Residue Replacements in a Nanobody Against a Gamma Carbonic Anhydrase Family Protein

The target was a gamma carbonic anhydrase family protein from Actinomycetota: MTEDLATIVGRGCTIGHLAHLEGCTVEDEALVGTGSIVLHEAVIGARALVGAGAVVPGRMHVPPGSMALGTPAKIREGVDTDPLILPGVKTYISRGRTFREQMRRID

The starting nanobody, numbered sequentially along its chain, was: QVQLVESGGGLVQAGGSLRLSCAASGFTFGPEITAWYRQAPGKEREWVAAINLLTDRTKYADSVKGRFTISRDNAKNTVYLQMNSLKPEDTAVYYCYVLNNGEYWGQGTQVTVSA

The predicted pose of the binder on its target:
């Protein structure tokens, strides 16, 4: 059985080495840490930080400007992430089909 | 177990330089973001500089731009803060912060800049 889910990555994100993005949405300027896993239909909010090795469960919504740490990830709010946001190179990592008709730039 | 060890603090006259080091060990994956914060007596801890170790991009607080440089030595898992043209208002305890699989803080190193 084969199922393709689009992964959508916004502008200015940093996607760490060996990060695995499975049909999720990563909003602008977020960081997805090395070796992390972001599962189906999860949303990583703008300027949010996913810790190295974290596992973000399916359908989890990580609020903008927050952190998701651990396995399974827990959301940590109340931390000022703005000083730590260092815009990265935009990267598309697809485990499923690419949405050609839906790949409009958000900017 | 994760350890962060800061060093390089001390007493220096205004206009002088110091180089702080933050040596990191015990991470399964290398550090991703390292930052320096500082806290002067009676003030809140404030951010100073950060480096994204995945991209080598850096960011500085306005108060230190052009005077401080953050850099790294991957072979030693060490991040440096080169502080030039030091001013008395730079006097503070400087803390290394690492964001990786969690948040980690060093013990702090004192920097004192005399007039």
């Amino acid at each position: 059985m084969t199922e393709d889910l689009a992964t959508i990555v916004g502008r200015g994100c940093t996607i760490g080495h060996l990060a695995h993005l499975e049909g999720c949405t990563v909003e602008d300027e977020a960081l997805v840490g090395t070796g992390s896993i972001v599962l189906h239909e999860a949303v990583i909010g703008a300027r949010a930080l996913v810790g190295a090795g974290a596992v973000v469960p399916g359908r989890m919504h990580v609020p903008p400007g927050s952190m998701a740490l651990g396995t399974p990830a827990k959301i940590r709010e109340g931390v000022d992430t703005d000083p730590l946001i260092l815009p990265g190179v935009k990267t598309y990592i697809s485990r499923g089909r690419t949405f050609r008709e839906q790949m409009r730039r958000i900017d | 177990q994760v350890q962060l060890v800061e060093s390089g603090g001390g007493l220096v006259q205004a206009g002088g330089s110091l180089r702080l080091s933050c040596a990191a060990s015990g991470f399964t994956f290398g550090p991703e973001i390292t930052a320096w914060y500082r806290q002067a007596p009676g003030k809140e801890r404030e951010w100073v500089a950060a480096i994204n170790l995945l991209t080598d991009r850096t960011k500085y607080a306005d108060s230190v731009k052009g005077r401080f440089t953050i850099s790294r030595d991957n072979a030693k898992n060490t991040v440096y803060l080169q502080m030039n043209s030091l001013k008395p208002e730079d006097t503070a305890v400087y803390y290394c912060y690492v964001l990786n699989n969690g948040e980690y803080w060093g013990q702090g190193t004192q920097v004192t800049v005399s007039a």

All structures were computed, and every binding outcome is a prediction from them rather than a measurement.

The first trial made the replacement I33L in CDR1 of the binder, where isoleucine lay against target L31 and L84. Predicted binding was essentially unchanged, so the starting design remained the template, the best design so far. Leucine retained only L84, suggesting some tolerance in hydrophobic shape here.

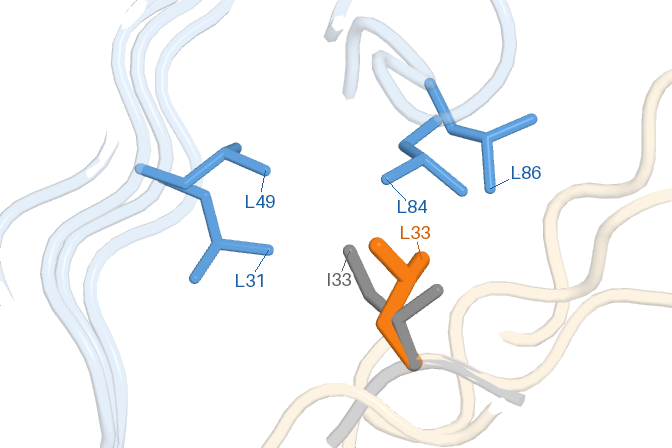
I33L is shown with target L31, L49, L84 and L86, with the old side chain gray, the new one orange and target residues blue. These views use one predicted model apiece and draw its polar contacts as dashes; the description keeps to bonds found in a majority of the models.

Trial 2 made N100S in CDR3, where the asparagine backbone was hydrogen-bonded to the backbone of target A52. The outcome for predicted engagement was an improvement, and the variant became the template. Serine preserved the bond, and binder R57 gained contact with target V89. The smaller side chain may have fitted more easily beside the paired backbones.

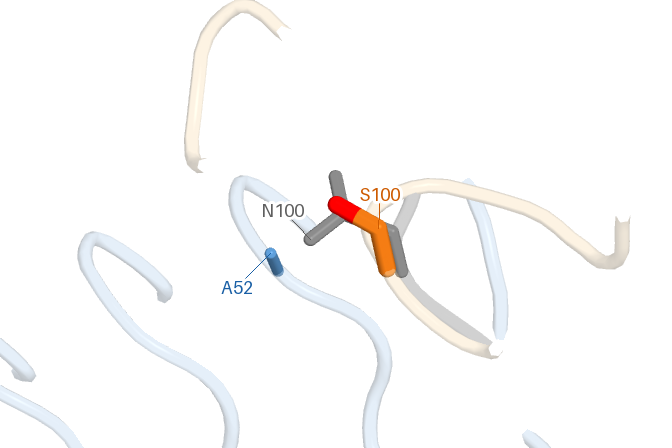
N100S is shown with target A52.

Trial 3 combined A35V in CDR1 with Y97P in CDR3. The alanine had grazed target L84, and the tyrosine had rested against it. The variant was dropped, with far weaker binding predicted. Valine reached target P83 and L84, but proline made no lasting contact. Losing the aromatic ring was a plausible cause, although this pair could not establish it.

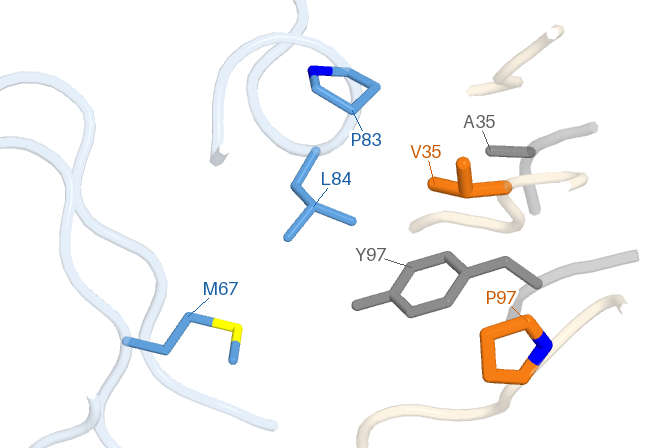
A35V and Y97P are shown with target M67, P83 and L84.

Trial 4 paired E32D in CDR1 with L54I in CDR2. The glutamate had touched target G33 and T34, hydrogen-bonding to the T34 side chain and backbone, while the leucine touched target T14. The pair appeared to boost modelled binding and entered the template. Aspartate kept the bonds with a shorter side chain, and isoleucine added target G16. Either could have tightened the fit.

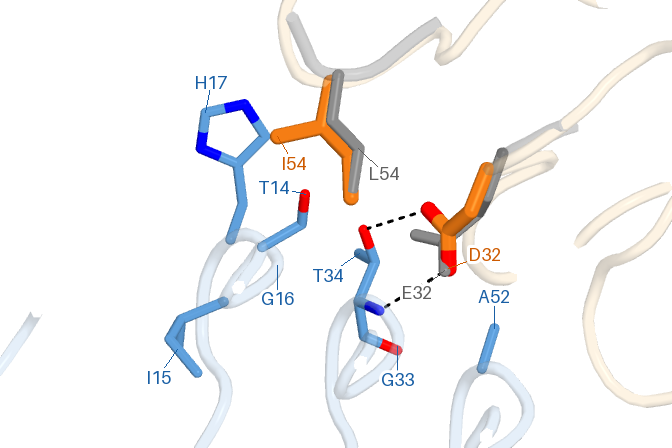
E32D and L54I are shown with target T14, G16, G33 and T34.

Trial 5 made N52L in CDR2, where asparagine hydrogen-bonded to target T14 and lay against target L86. The predicted change in binding was a large decrease, and the template stood. Leucine touched target L31 and L86 but could not bond to T14, and binder D32 lost its bonds to target T34. Added hydrophobic contact apparently could not make up for the polar interactions.

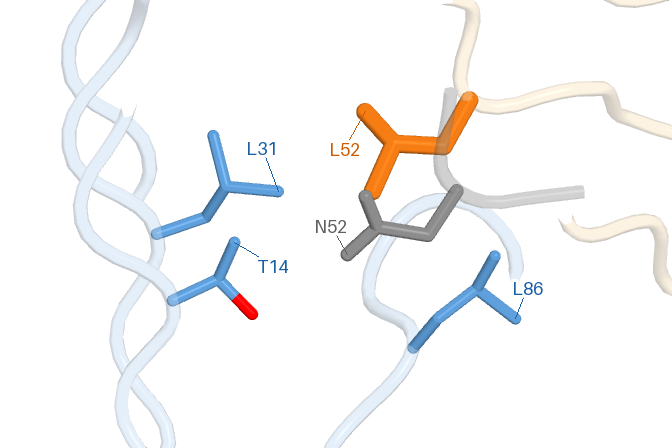
N52L is shown with target T14, L31 and L86.

Trial 6 made D32L, removing the carboxylate that sat by target G33 and bonded to T34. The outcome for predicted engagement was no real change, and the template was retained. Leucine spread across target G33, T34, G51 and A52, so here nonpolar contact may have offset the missing hydrogen bonds.

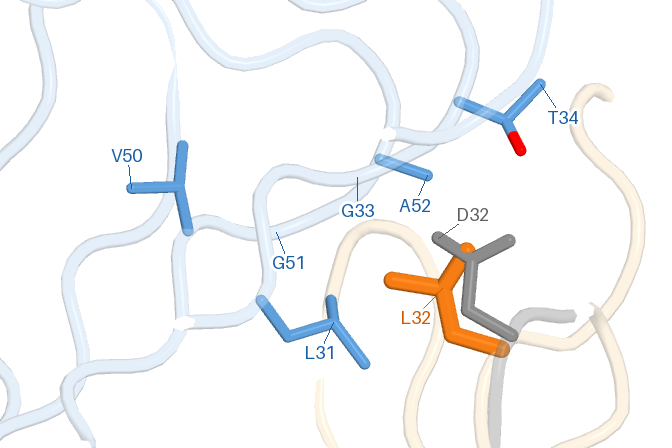
D32L is shown with target G33, T34, G51 and A52.

Trial 7 combined D32E with L99V in CDR3. The aspartate had bonded to target T34, and the leucine had touched target L49 and M67. The variant was discarded, being predicted to bind far worse. Both new residues kept those partners, although binder K59 lost its bonds to the backbone of target D82 and I85. Valine may have filled the hydrophobic patch less well, but the local contacts did not explain so large a loss.

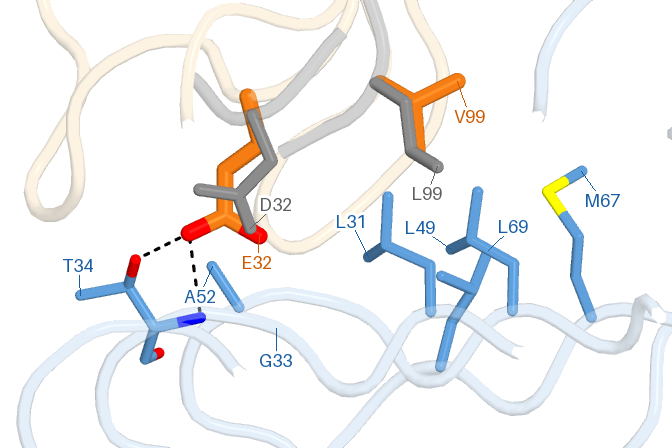
D32E and L99V are shown with target T34, L49, A52 and M67.

Trial 8 paired G30N in CDR1 with R57H in CDR2. The glycine had brushed target T34 and A52, and the arginine lay against target L86. The pair appeared neutral for modelled binding and was not adopted. Asparagine remained peripheral, while histidine kept L86, added target V89 and bonded to the backbone of target P87. Additional contacts thus brought no evident benefit.

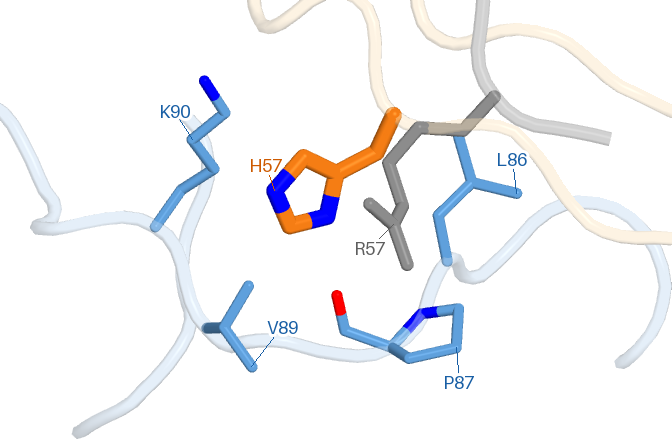
R57H is shown with target L86, P87 and V89.

Trial 9 made Y97P alone, removing the ring that rested against target L84. Predicted binding showed a large decrease, leaving the template in place. Proline again had no stable partner, and this replacement could by itself have accounted for trial 3. Besides uncovering L84, proline, which lacks a backbone NH, may have disturbed the strand leading into CDR3.

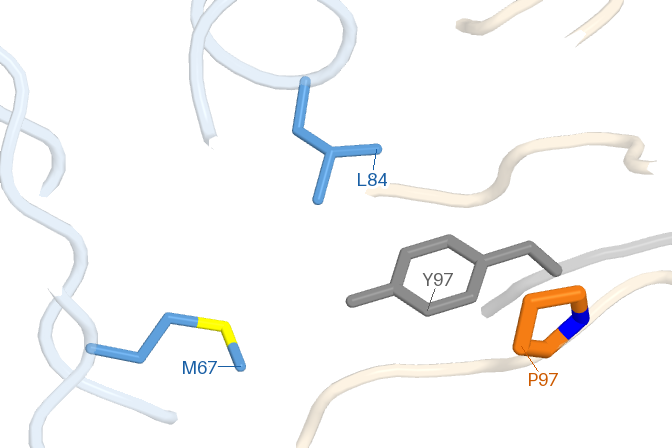
Y97P is shown with target M67 and L84.

Trial 10 combined G30S with T55N in CDR2. The glycine had only skimmed target T34 and A52, and the threonine target T14. The outcome for predicted engagement was an improvement, and both were carried forward. Serine stayed marginal, whereas N55 and nearby binder N52 gained hydrogen bonds to the backbone of target L86. These bonds offered a likely explanation, though neither replacement was tested alone.

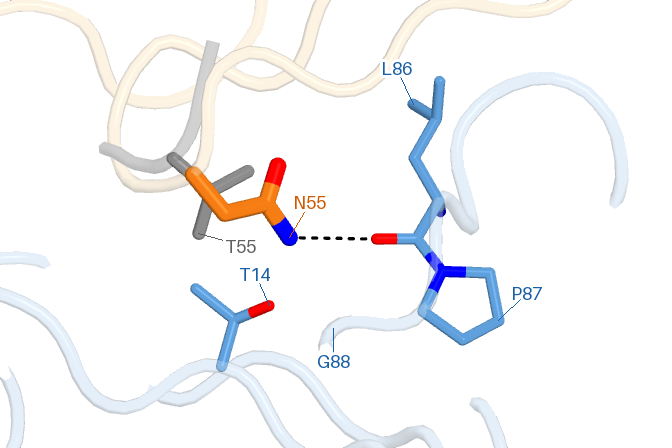
T55N is shown with target T14, L86, P87 and G88.

Trial 11 paired L99V with S100T. The leucine had contacted target L49 and M67, and the serine backbone had bonded to target A52. The variant was set aside, with weaker binding predicted. These contacts survived, leaving the cause unclear. Both new residues branch at the beta carbon, which might have constrained CDR3 unfavorably.

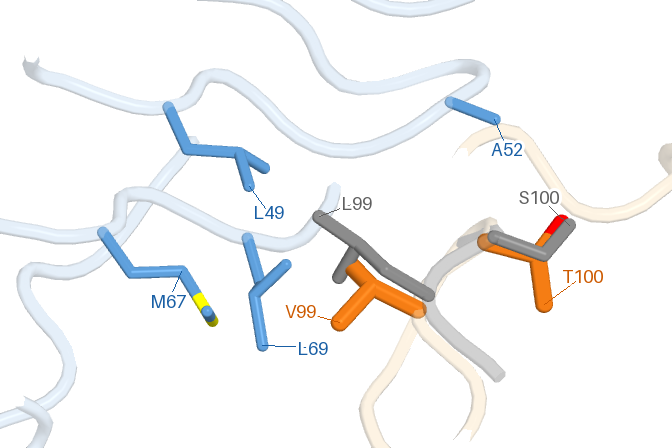
L99V and S100T are shown with target L49, A52, M67 and L69.

Trial 12 combined A50D in CDR2 with S100V. The alanine sat at the edge of target P83 and L86, and the serine paired with the backbone of target A52. The pair appeared to compromise modelled binding severely and was rejected. Valine kept the backbone bond, but aspartate only grazed target L84, and binder N52 and N55 lost their bonds to L86. A charge beside this hydrophobic stretch was probably costly, though valine may have contributed.

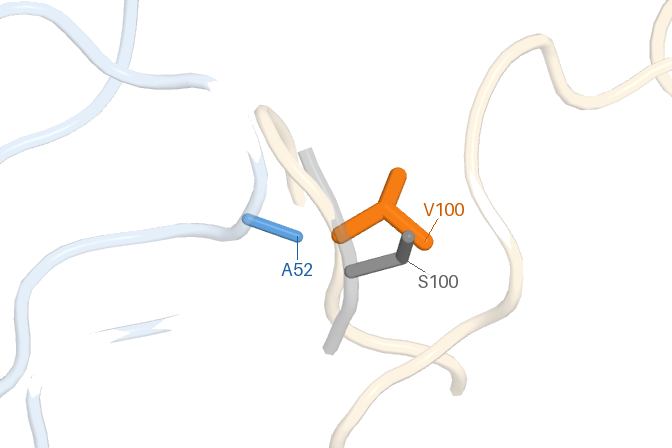
S100V is shown with target A52.

Trial 13 paired I51Y in CDR2 with Y97F. The isoleucine had scarcely reached target L86, while Y97 lay against target L84. Predicted binding decreased sharply, and the template was unchanged. Phenylalanine still met L84 and Y51 remained marginal, but binder N52 lost its bond to target T14. Bulk at 51 may have distorted CDR2, or the hydroxyl at 97 may have mattered.

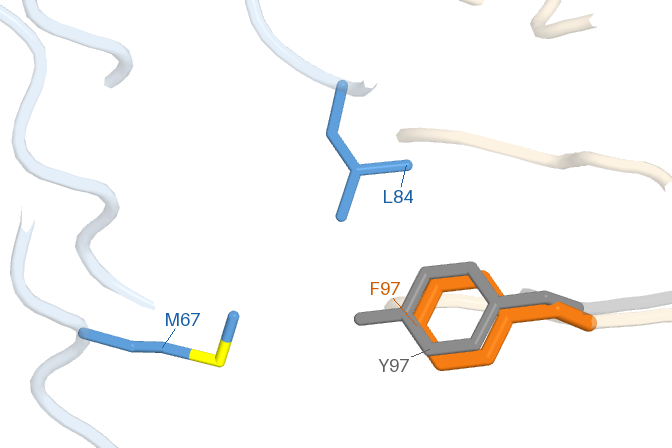
Y97F is shown with target M67 and L84.

Trial 14 combined S30A with N55S. The serine had lightly touched target T34, and the asparagine had bonded to the backbone of target L86. The outcome for predicted engagement was a loss, so neither was kept. Alanine settled against T34, but S55 had no persistent contact, and binder N52 lost its bonds to target T14 and L86. Serine was perhaps too short to sustain this network.

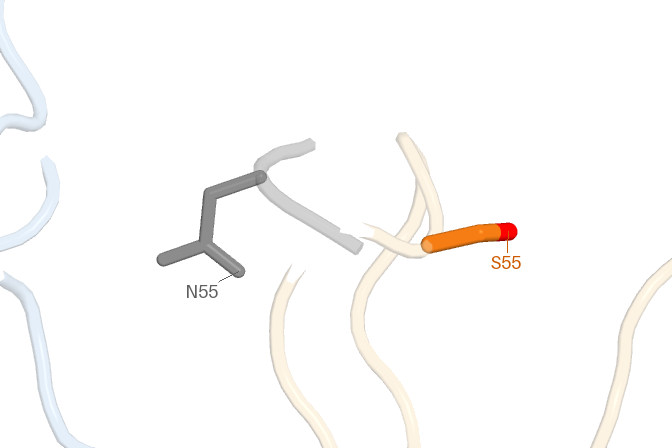
N55S is shown with the old binder laid onto the new pose and no target residue close enough to draw.

Trial 15 made A50M and T58I in CDR2. Both old residues had brushed target L86, and the alanine also target P83. The variant was dropped, as it was predicted to bind worse. Methionine contacted target L84 and L86, isoleucine had no regular partner, and binder N52 and N55 lost their bonds to L86. As with aspartate, a larger residue at 50 may have displaced this target segment.

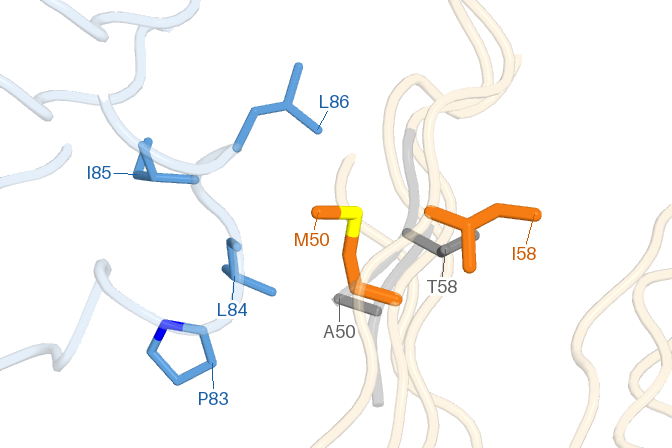
A50M and T58I are shown with target P83, L84, I85 and L86.

Trial 16 paired D32L with I54F. The aspartate had bonded to target T34, and the isoleucine had touched target T14 and G16. The pair appeared to weaken modelled binding and was not retained. Leucine traded the bonds for nonpolar contacts around target L31, G33, G51 and A52, while phenylalanine kept the same partners. Since D32L had been neutral on an earlier template, the bulky ring was the likelier cause.

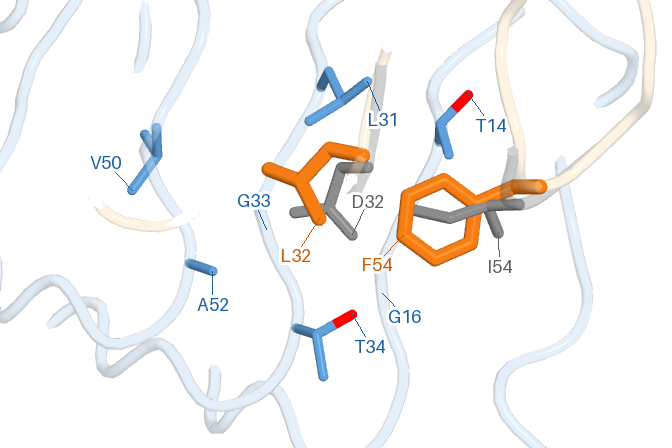
D32L and I54F are shown with target T14, G16, L31, G33, T34 and A52.

Trial 17 combined S30W with N52S. The serine had grazed target T34, and the asparagine had hydrogen-bonded to target T14 and the L86 backbone. The predicted change in binding was a decrease, and the template stood. Tryptophan found no steady partner, while S52 touched L86 without forming the bonds. Together with N52L, this suggested a need for the amide, although tryptophan could have shared the blame.

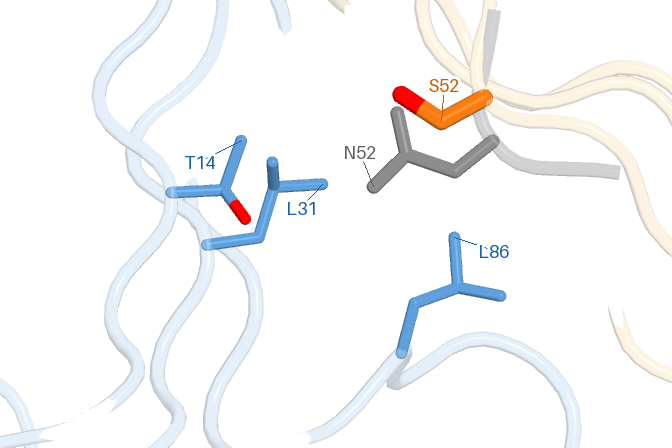
N52S is shown with target T14, L31 and L86.

The best design came from trial 10 and carried G30S, E32D, L54I, T55N and N100S. It was predicted to bind far better than the start, with a confidently modelled interface: QVQLVESGGGLVQAGGSLRLSCAASGFTFSPDITAWYRQAPGKEREWVAAINLINDRTKYADSVKGRFTISRDNAKNTVYLQMNSLKPEDTAVYYCYVLSNGEYWGQGTQVTVSA

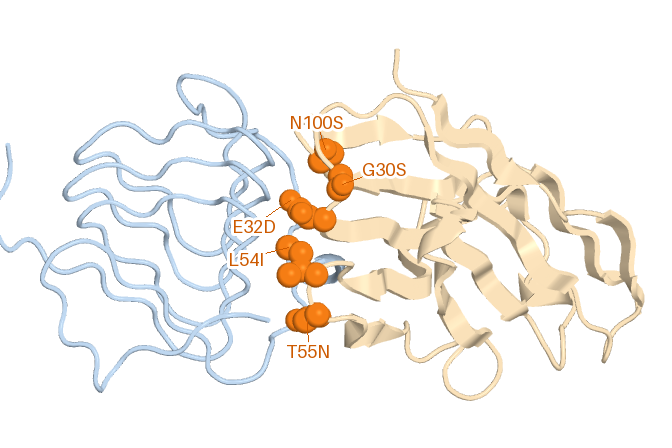
The final complex is shown with the target pale blue, the binder pale orange and side chains that differ from the start as orange spheres.

For this target, the predictions favored hydrophobic contact bordered by hydrogen bonds to exposed backbone. Binder Y97 and I33 covered target L84, and binder L99 met target L49 and M67. In CDR2, asparagines at 52 and 55 suited the backbone of target L86, with N52 also reaching T14, and a branched aliphatic residue at 54 fitted beside target T14 and G16. Small serine was preferred at 100, next to target A52. Position 32 accepted aspartate bonding to target T34 or, on one template, leucine. Binder F29 against target T34 and A52, W47 against P83, K59 bonding to the D82 and I85 backbone, and E103 in a salt bridge with R76 completed the interface but were never varied.

The predictions most clearly disfavored proline at 97 and leucine at 52. On the less certain evidence of paired replacements, they also argued against charge or bulk at 50, aromatic rings at 51 and 54, serine at 52 or 55, and beta branching at 99 and 100.